The target is a bacterial very short patch repair endonuclease, an enzyme that nicks DNA at T:G mismatches. Its binding site combines a helical stretch rich in arginine with a group of aromatic side chains bordered by lysines.

Target sequence: MRLDPLTPEQRSERMSRIRNADTKPEMTVRRLVFSMGYRYRLHAKDLPGHPDLVFRSRKKVIFVHGCFWHQHGCNHYRMPKSKQDFWLPKLNKNVERDQRTYHTLKLMGWDYLVIWECQLTNMDSIGRIIKDFLG

The starting design is a 67-residue minibinder with three helices: MKTRDQLLDMLLDELLRAAEEEGASLEDLFDIADEFVERHAEDIRAASPGPDASNPFYEILAYVMRL

A model of the two together, with the target as the first chain:
């Protein structure tokens, strides 16, 4: 058990590690794309929305979205039953940011694909979607 | 008896382990925080009175989500 609180610097470092860690949905998509033979870069900083996978020669990106955080509207996650006044404004702002990101990418001449976490239950279907998208 | 800062650090440690060692999804991290807040409800309320006592624990998730 920790007796002393983390310093601000220690807390910031840990927060950054959590934020930057690969998630299970991202890893699943990354492995599939690798197995299909496509080459890409991870987490480009020079594109709006910091897409999860970037295919620069094709001018295409893939986003891997958690269904709760990006408000997919599917039935594969639960909405919080408490703290609605904390979460809903943040989630709504996140969706608005997503829409601006997609719009900006299209204006820059990039195509994007959104893969939702709930779609990963059918990997054959996702594989076809990715192949159709990337060509 | 745990302070708010000790509780926040404990949650942060659980989230970090899940993210780096277990490949937890962002939804998994939310569940971890919910379960943590429930487990420590008495200490959280004692350390910070009012209806927003648990908000700092969820701010960790908001930061992780870039919200």
């Amino acid at each position: 058990m920790r007796l002393d609180p983390l310093t601000p610097e220690q807390r910031s470092e840990r927060m950054s590690r959590i934020r930057n860690a690969d998630t299970k949905p991202e890893m699943t998509v990354r492995r599939l794309v690798f197995s299909m033979g496509y080459r890409y870069r991870l987490h480009a900083k020079d594109l709006p929305g910091h897409p999860d996978l970037v295919f620069r020669s094709r001018k295409k990106v893939i986003f891997v979205h958690g269904c709760f955080w990006h408000q997919h509207g599917c039935n594969h996650y639960r909405m919080p039953k408490s703290k609605q006044d904390f979460w809903l404004p943040k989630l709504n702002k996140n969706v608005e940011r997503d829409q601006r990101t997609y719009h900006t990418l299209k204006l820059m001449g990039w195509d994007y694909l959104v893969i939702w976490e709930c779609q990963l239950t059918n990997m054959d279907s996702i594989g076809r979607i990715i192949k159709d998208f990337l060509g | 008896m745990k302070t708010r800062d000790q509780l926040l650090d404990m949650l942060l440690d659980e989230l970090l382990r899940a993210a780096e060692e277990e490949g937890a999804s962002l939804e998994d991290l939310f569940d971890i925080a919910d379960e943590f807040v429930e487990r420590h409800a008495e200490d959280i309320r004692a350390a910070s009175p009012g209806p927003d006592a648990s908000n700092p624990f969820y701010e960790i998730l908001a930061y992780v989500m870039r919200l």

All structures and binding outcomes described here are computed predictions, and none is a laboratory measurement. Each trial edits the parent sequence, meaning the best design so far, and is compared with it.

## Trial 1: position 9

With p.Asp9Met in helix 1, the design is expected to be a much weaker binder. In the parent sequence, Asp9 forms a salt bridge with target Arg11 and a hydrogen bond to the backbone of target Leu6. Methionine's side chain can make neither, which probably explains the loss. The variant has no reliable placement on the target, so its new contacts are unknown.

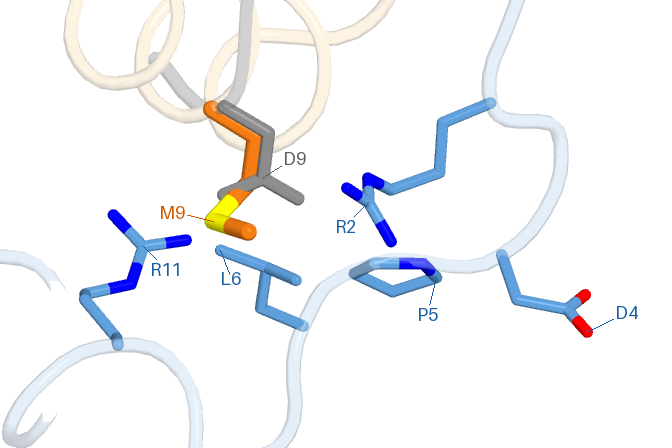
The p.Asp9Met edit near target Leu6 and Arg11, with the old side chain gray, the new one orange and target residues blue. Each close-up shows one of several predicted models, with close polar atoms joined by dashes; the discussion ignores those that don't recur across predictions.

## Trial 2: positions 8 and 61

Combining p.Leu8Tyr and p.Leu61Lys is predicted to give a far weaker binder. Binder Leu8 only grazes target Arg11, whereas Leu61 in helix 3 rests against target Trp87. A charge at that hydrophobic contact may be costly, but the edits are not tested separately.

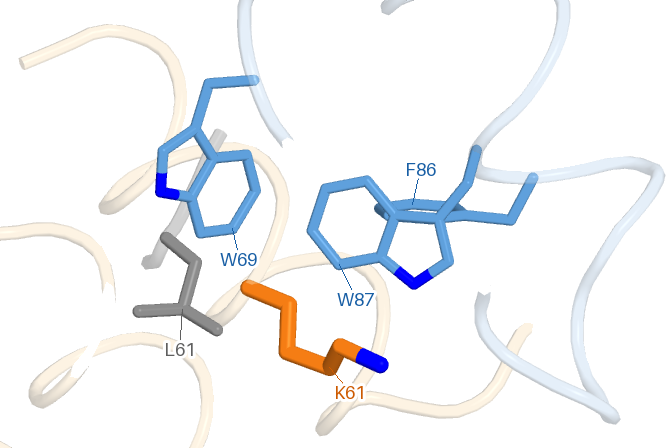
The p.Leu61Lys edit beside target Trp69, Phe86 and Trp87.

## Trial 3: positions 13 and 20

The helix 1 edits p.Asp13Phe and p.Glu20Lys yield what is expected to be a much weaker binder. The original acids form salt bridges with target Arg2 and Arg17, respectively. Removing both and adding a positive charge likely suits this basic surface poorly.

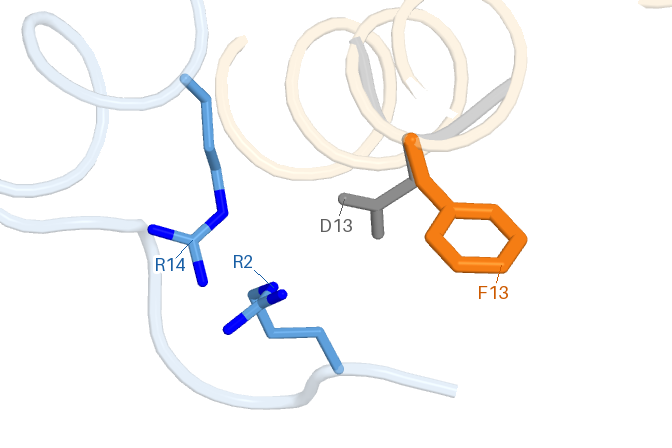
The p.Asp13Phe edit with target Arg2 and Arg14.

## Trial 4: positions 9 and 61

A far weaker binder is predicted for p.Asp9Ile with p.Leu61Phe. Isoleucine cannot reproduce the polar bonds to target Leu6 and Arg11, and phenylalanine adds bulk beside target Trp87. Trial 1 suggests that losing the aspartate could suffice, leaving the effect of phenylalanine open.

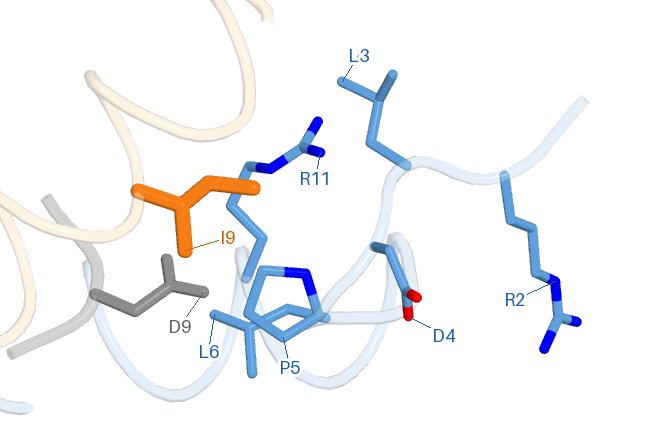
The p.Asp9Ile edit near target Pro5, Leu6 and Arg11.

## Trial 5: position 24

The loop edit p.Ala24Leu is expected to make a much weaker binder. Binder Ala24 has only marginal contact with target Thr23, so the contacts do not explain the loss. The turn between helices 1 and 2 may lack room for leucine.

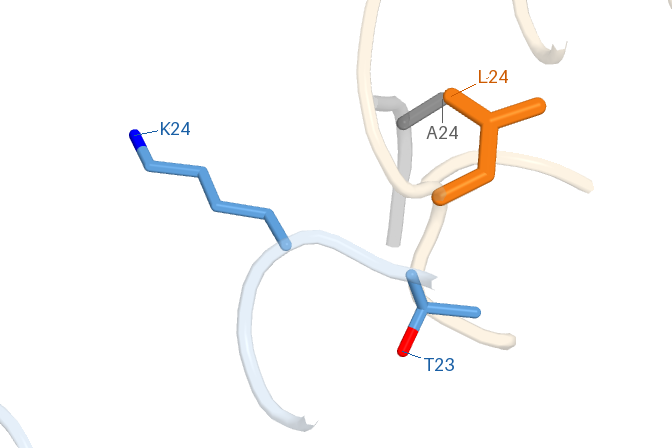
The p.Ala24Leu edit beside target Thr23 and Lys24.

## Trial 6: positions 30 and 55

Together, p.Phe30Asp and p.Asn55Tyr are predicted to produce a far weaker binder. Binder Phe30 in helix 2 nestles against target Phe68, Trp69 and Trp87, while binder Asn55 hydrogen-bonds to target Lys83 and touches Phe86. Burying an acid among aromatic rings is a plausible penalty, as is disturbing the hydrogen bond.

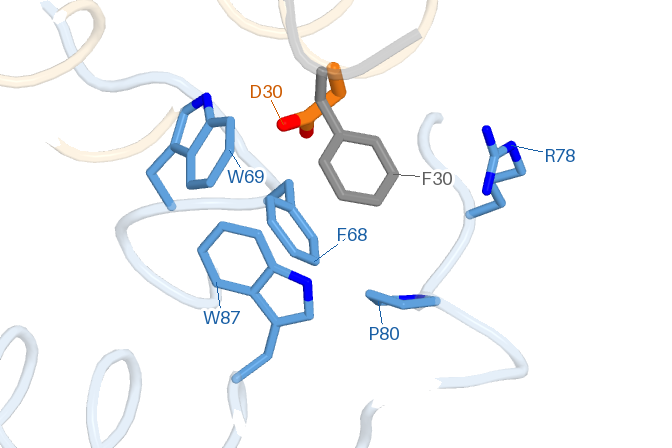
The p.Phe30Asp edit among target Phe68, Trp69 and Trp87.

## Trial 7: positions 27 and 66

The variant carrying p.Glu27Asp and p.Arg66Val is expected to be a much weaker binder. Binder Glu27 in helix 2 lies against target Tyr77, near the like charge of Glu117. Arg66, in the binder's tail, contacts target Arg19 and hydrogen-bonds to Asn20 and, through its backbone, Arg97. Valine lacks arginine's reach and polarity, although either edit could be responsible.

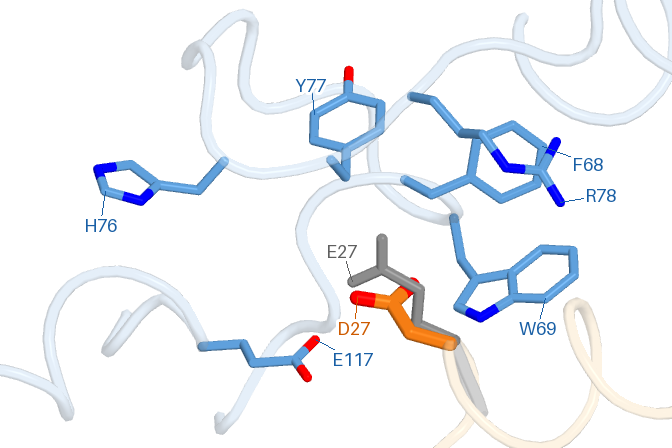
The p.Glu27Asp edit near target Phe68, Tyr77 and Glu117.

## Trial 8: positions 30 and 66

With p.Phe30Leu and p.Arg66Gln, the design is expected to be a stronger binder and becomes the parent sequence. Leu30 keeps hydrophobic contact with target Phe68 and Trp87 but not Trp69, and binder Leu26 now reaches Phe68. Gln66 gives up the bonds to target Asn20 and Arg97, touches Trp69 and hydrogen-bonds through its backbone to Arg19. A better fit among the rings or less repulsion from Arg19 could account for the gain.

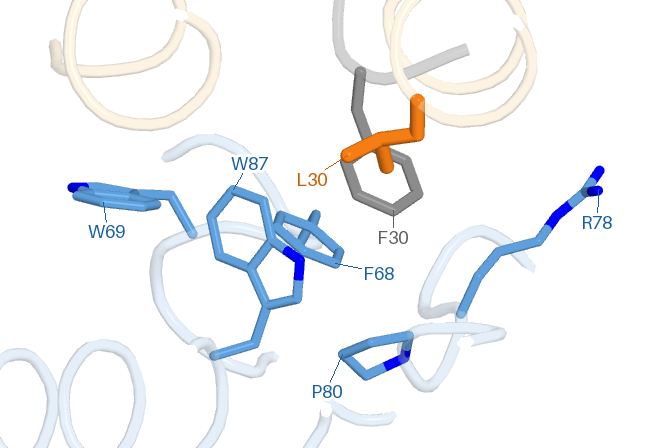
The p.Phe30Leu edit among target Phe68, Trp69 and Trp87.

## Trial 9: positions 60 and 62

In helix 3, p.Ile60Leu and p.Ala62Val are predicted to give a far weaker binder. In the parent sequence, Ile60 brushes target Met15, and Ala62 sits against target Trp87 and Lys90. Valine is bulkier and less suited to helices than alanine, which may matter here, but its effect is not isolated.

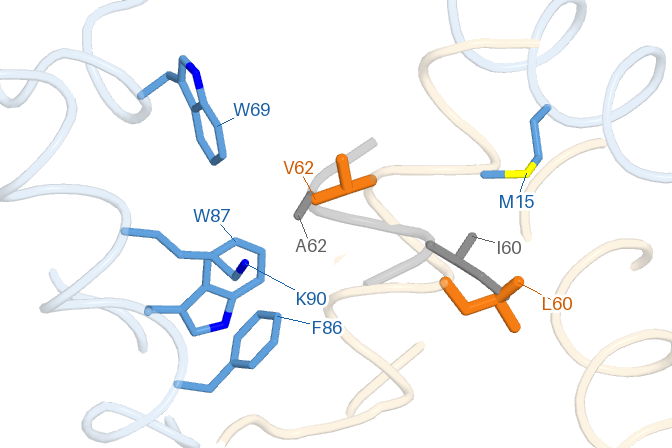
The p.Ile60Leu and p.Ala62Val edits with target Met15, Trp87 and Lys90.

## Trial 10: positions 58 and 62

A much weaker binder is expected from p.Tyr58Phe with p.Ala62Gly. Binder Tyr58 lies against target Lys83, Phe86 and Trp87, and no hydrogen bond explains a need for its hydroxyl. Glycine removes the methyl group facing target Lys90 and may loosen the helix. Trials 9 and 10 are consistent with a preference for alanine, without proving it.

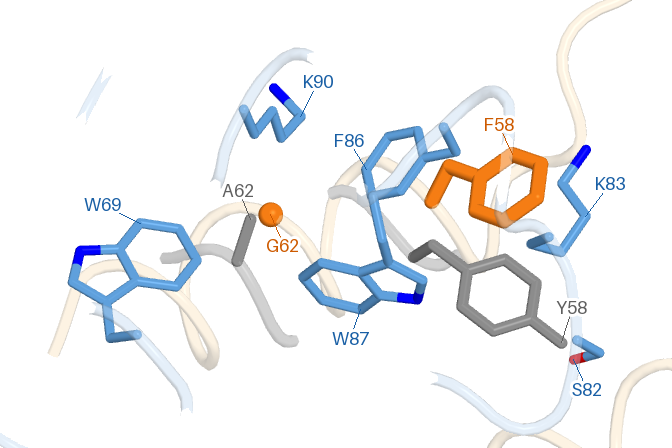
The p.Tyr58Phe and p.Ala62Gly edits with target Lys83, Phe86, Trp87 and Lys90.

## Trial 11: position 54

The helix 3 edit p.Ser54Asp is expected to make a stronger binder and is carried forward. Serine's hydrogen bond to target Lys83 becomes a salt bridge, and this charge pairing is the likely benefit. Elsewhere, binder Gln66 gains a backbone hydrogen bond to target Arg97, and binder Leu67 meets target Lys90. However, binder Leu26 leaves target Phe68, and binder Glu27 approaches target Glu117 again.

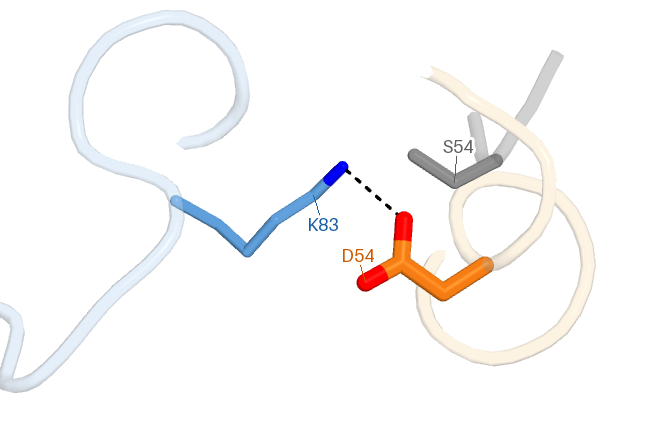
The p.Ser54Asp edit beside target Lys83.

## Trial 12: positions 16 and 24

Pairing p.Leu16Phe with p.Ala24Met is predicted to yield a far weaker binder. Binder Leu16 fits against target Arg14, Arg17 and Ile18, where a rigid ring may not. Methionine also enlarges the loop residue near target Thr23, as in trial 5, so either edit could contribute.

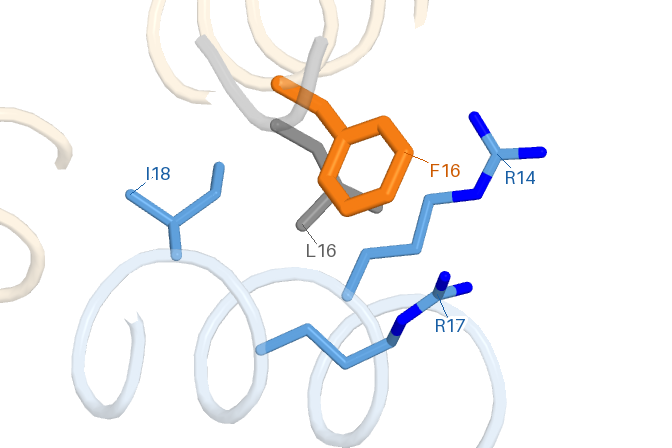
The p.Leu16Phe edit with target Arg14, Arg17 and Ile18.

## Trial 13: positions 12 and 24

The design with p.Leu12Trp and p.Ala24Ser is expected to be a much weaker binder. Binder Leu12 lies against target Arg11, Arg14 and Met15, and tryptophan may overfill that space. Serine is a small change near target Thr23, but its share is unknown.

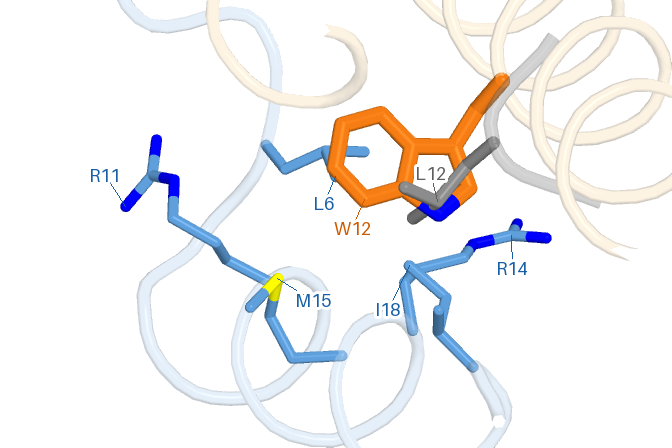
The p.Leu12Trp edit among target Arg11, Arg14 and Met15.

## Trial 14: position 22

For p.Glu22Asp, at the end of helix 1, the prediction is a weaker binder. Glu22 just reaches target Lys24, whereas the shorter Asp22 holds no lasting contact. The binder shifts, bringing its Leu12, Glu20 and Leu26 to target Pro5, Arg14 and Phe68, respectively. Binder Asp9 loses its bonds to target Leu6 and Arg11, which may outweigh those gains.

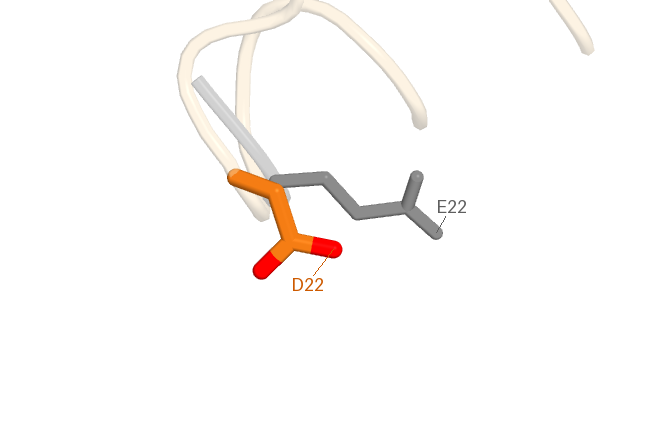
The p.Glu22Asp edit, with no target residue near enough to draw.

## Trial 15: positions 15 and 25

A far weaker binder is expected when p.Leu15Trp accompanies p.Ser25Leu. Binder Leu15 lightly contacts target Ile18, and Ser25 in the binder's loop rests on target Pro25. Both edits add bulk, so crowding is possible, but the variant cannot be placed reliably enough to tell.

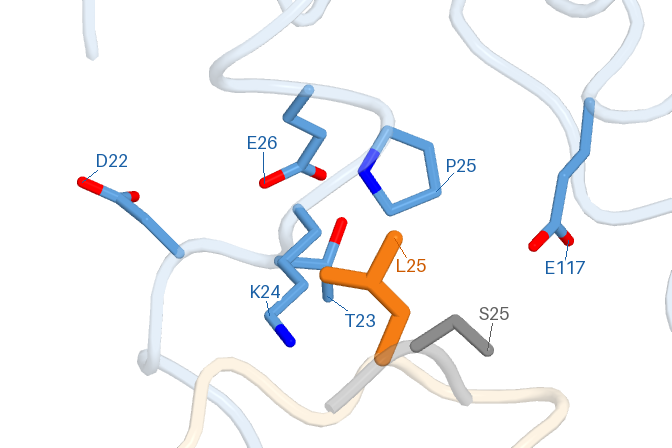
The p.Ser25Leu edit near target Thr23, Lys24 and Pro25.

## Trial 16: positions 27 and 66

Introducing p.Glu27Asp and p.Gln66Arg is expected to give a stronger binder, and both edits are kept. Like Glu27 in the parent sequence, Asp27 hydrogen-bonds to the backbone of target Cys67 and Phe68 and stays near Glu117, but it rests on Gly66 instead of Phe68. Arg66 retains the contacts with target Arg19 and Arg97 despite its like charge. Binder Asp31 gains a salt bridge with target Arg78, while binder Leu61 leaves target Trp87.

The same p.Glu27Asp edit appears in trial 7, which points to valine as the problem there, although the parent sequences differ.

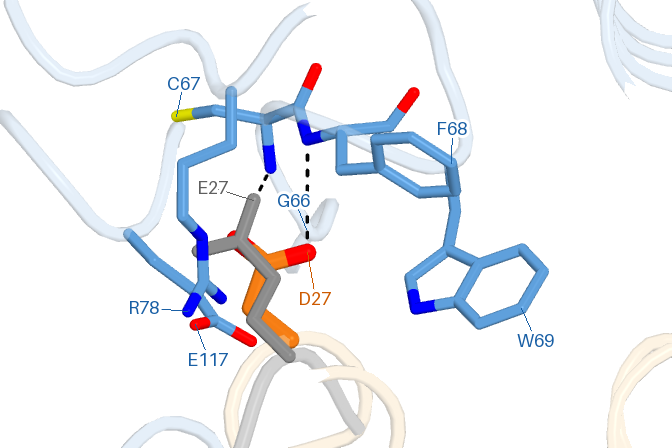
The p.Glu27Asp edit with target Gly66, Cys67, Phe68 and Glu117.

## Overall design and target preferences

The best design comes from trial 16 and is expected to be a much stronger binder than the start. Its net edits are p.Glu27Asp, p.Phe30Leu and p.Ser54Asp, and its interface is predicted with confidence.

Final sequence: MKTRDQLLDMLLDELLRAAEEEGASLDDLLDIADEFVERHAEDIRAASPGPDADNPFYEILAYVMRL

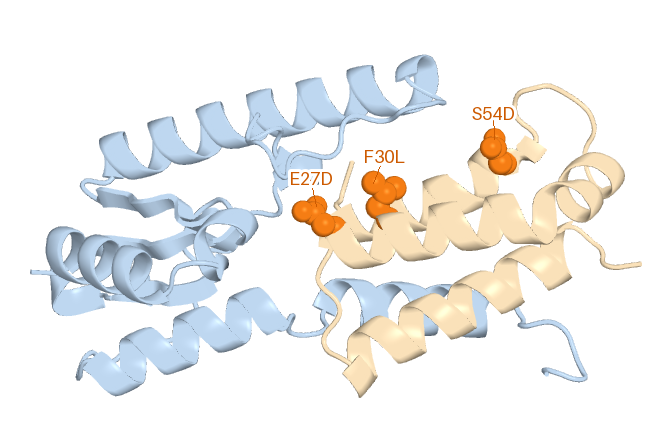
The whole final complex, with the target pale blue, the binder pale orange and side chains that differ from the start as orange spheres.

The predictions favor acids facing the target's positive charges: binder Asp9, Asp13, Glu20, Asp31, Asp54 and Glu59 pair with target Arg11, Arg2, Arg17, Arg78, Lys83 and Lys90, respectively. Single edits support Asp9 and Asp54 most directly. Binder Asp27 adds hydrogen bonds to the target backbone.

They also favor moderately sized hydrophobic side chains, with binder Leu12 and Leu16 against the arginine-rich helix and Leu26, Leu30 and Leu61 joining Tyr58 against the aromatic group. The favored designs keep alanine at binder positions 24 and 62 and a long polar residue at 66. Though much of the evidence comes from paired edits, the predictions argue against removing the helix 1 acids, placing charges at positions 30 or 61, and adding bulk at positions 12 and 16 or in the loop after helix 1.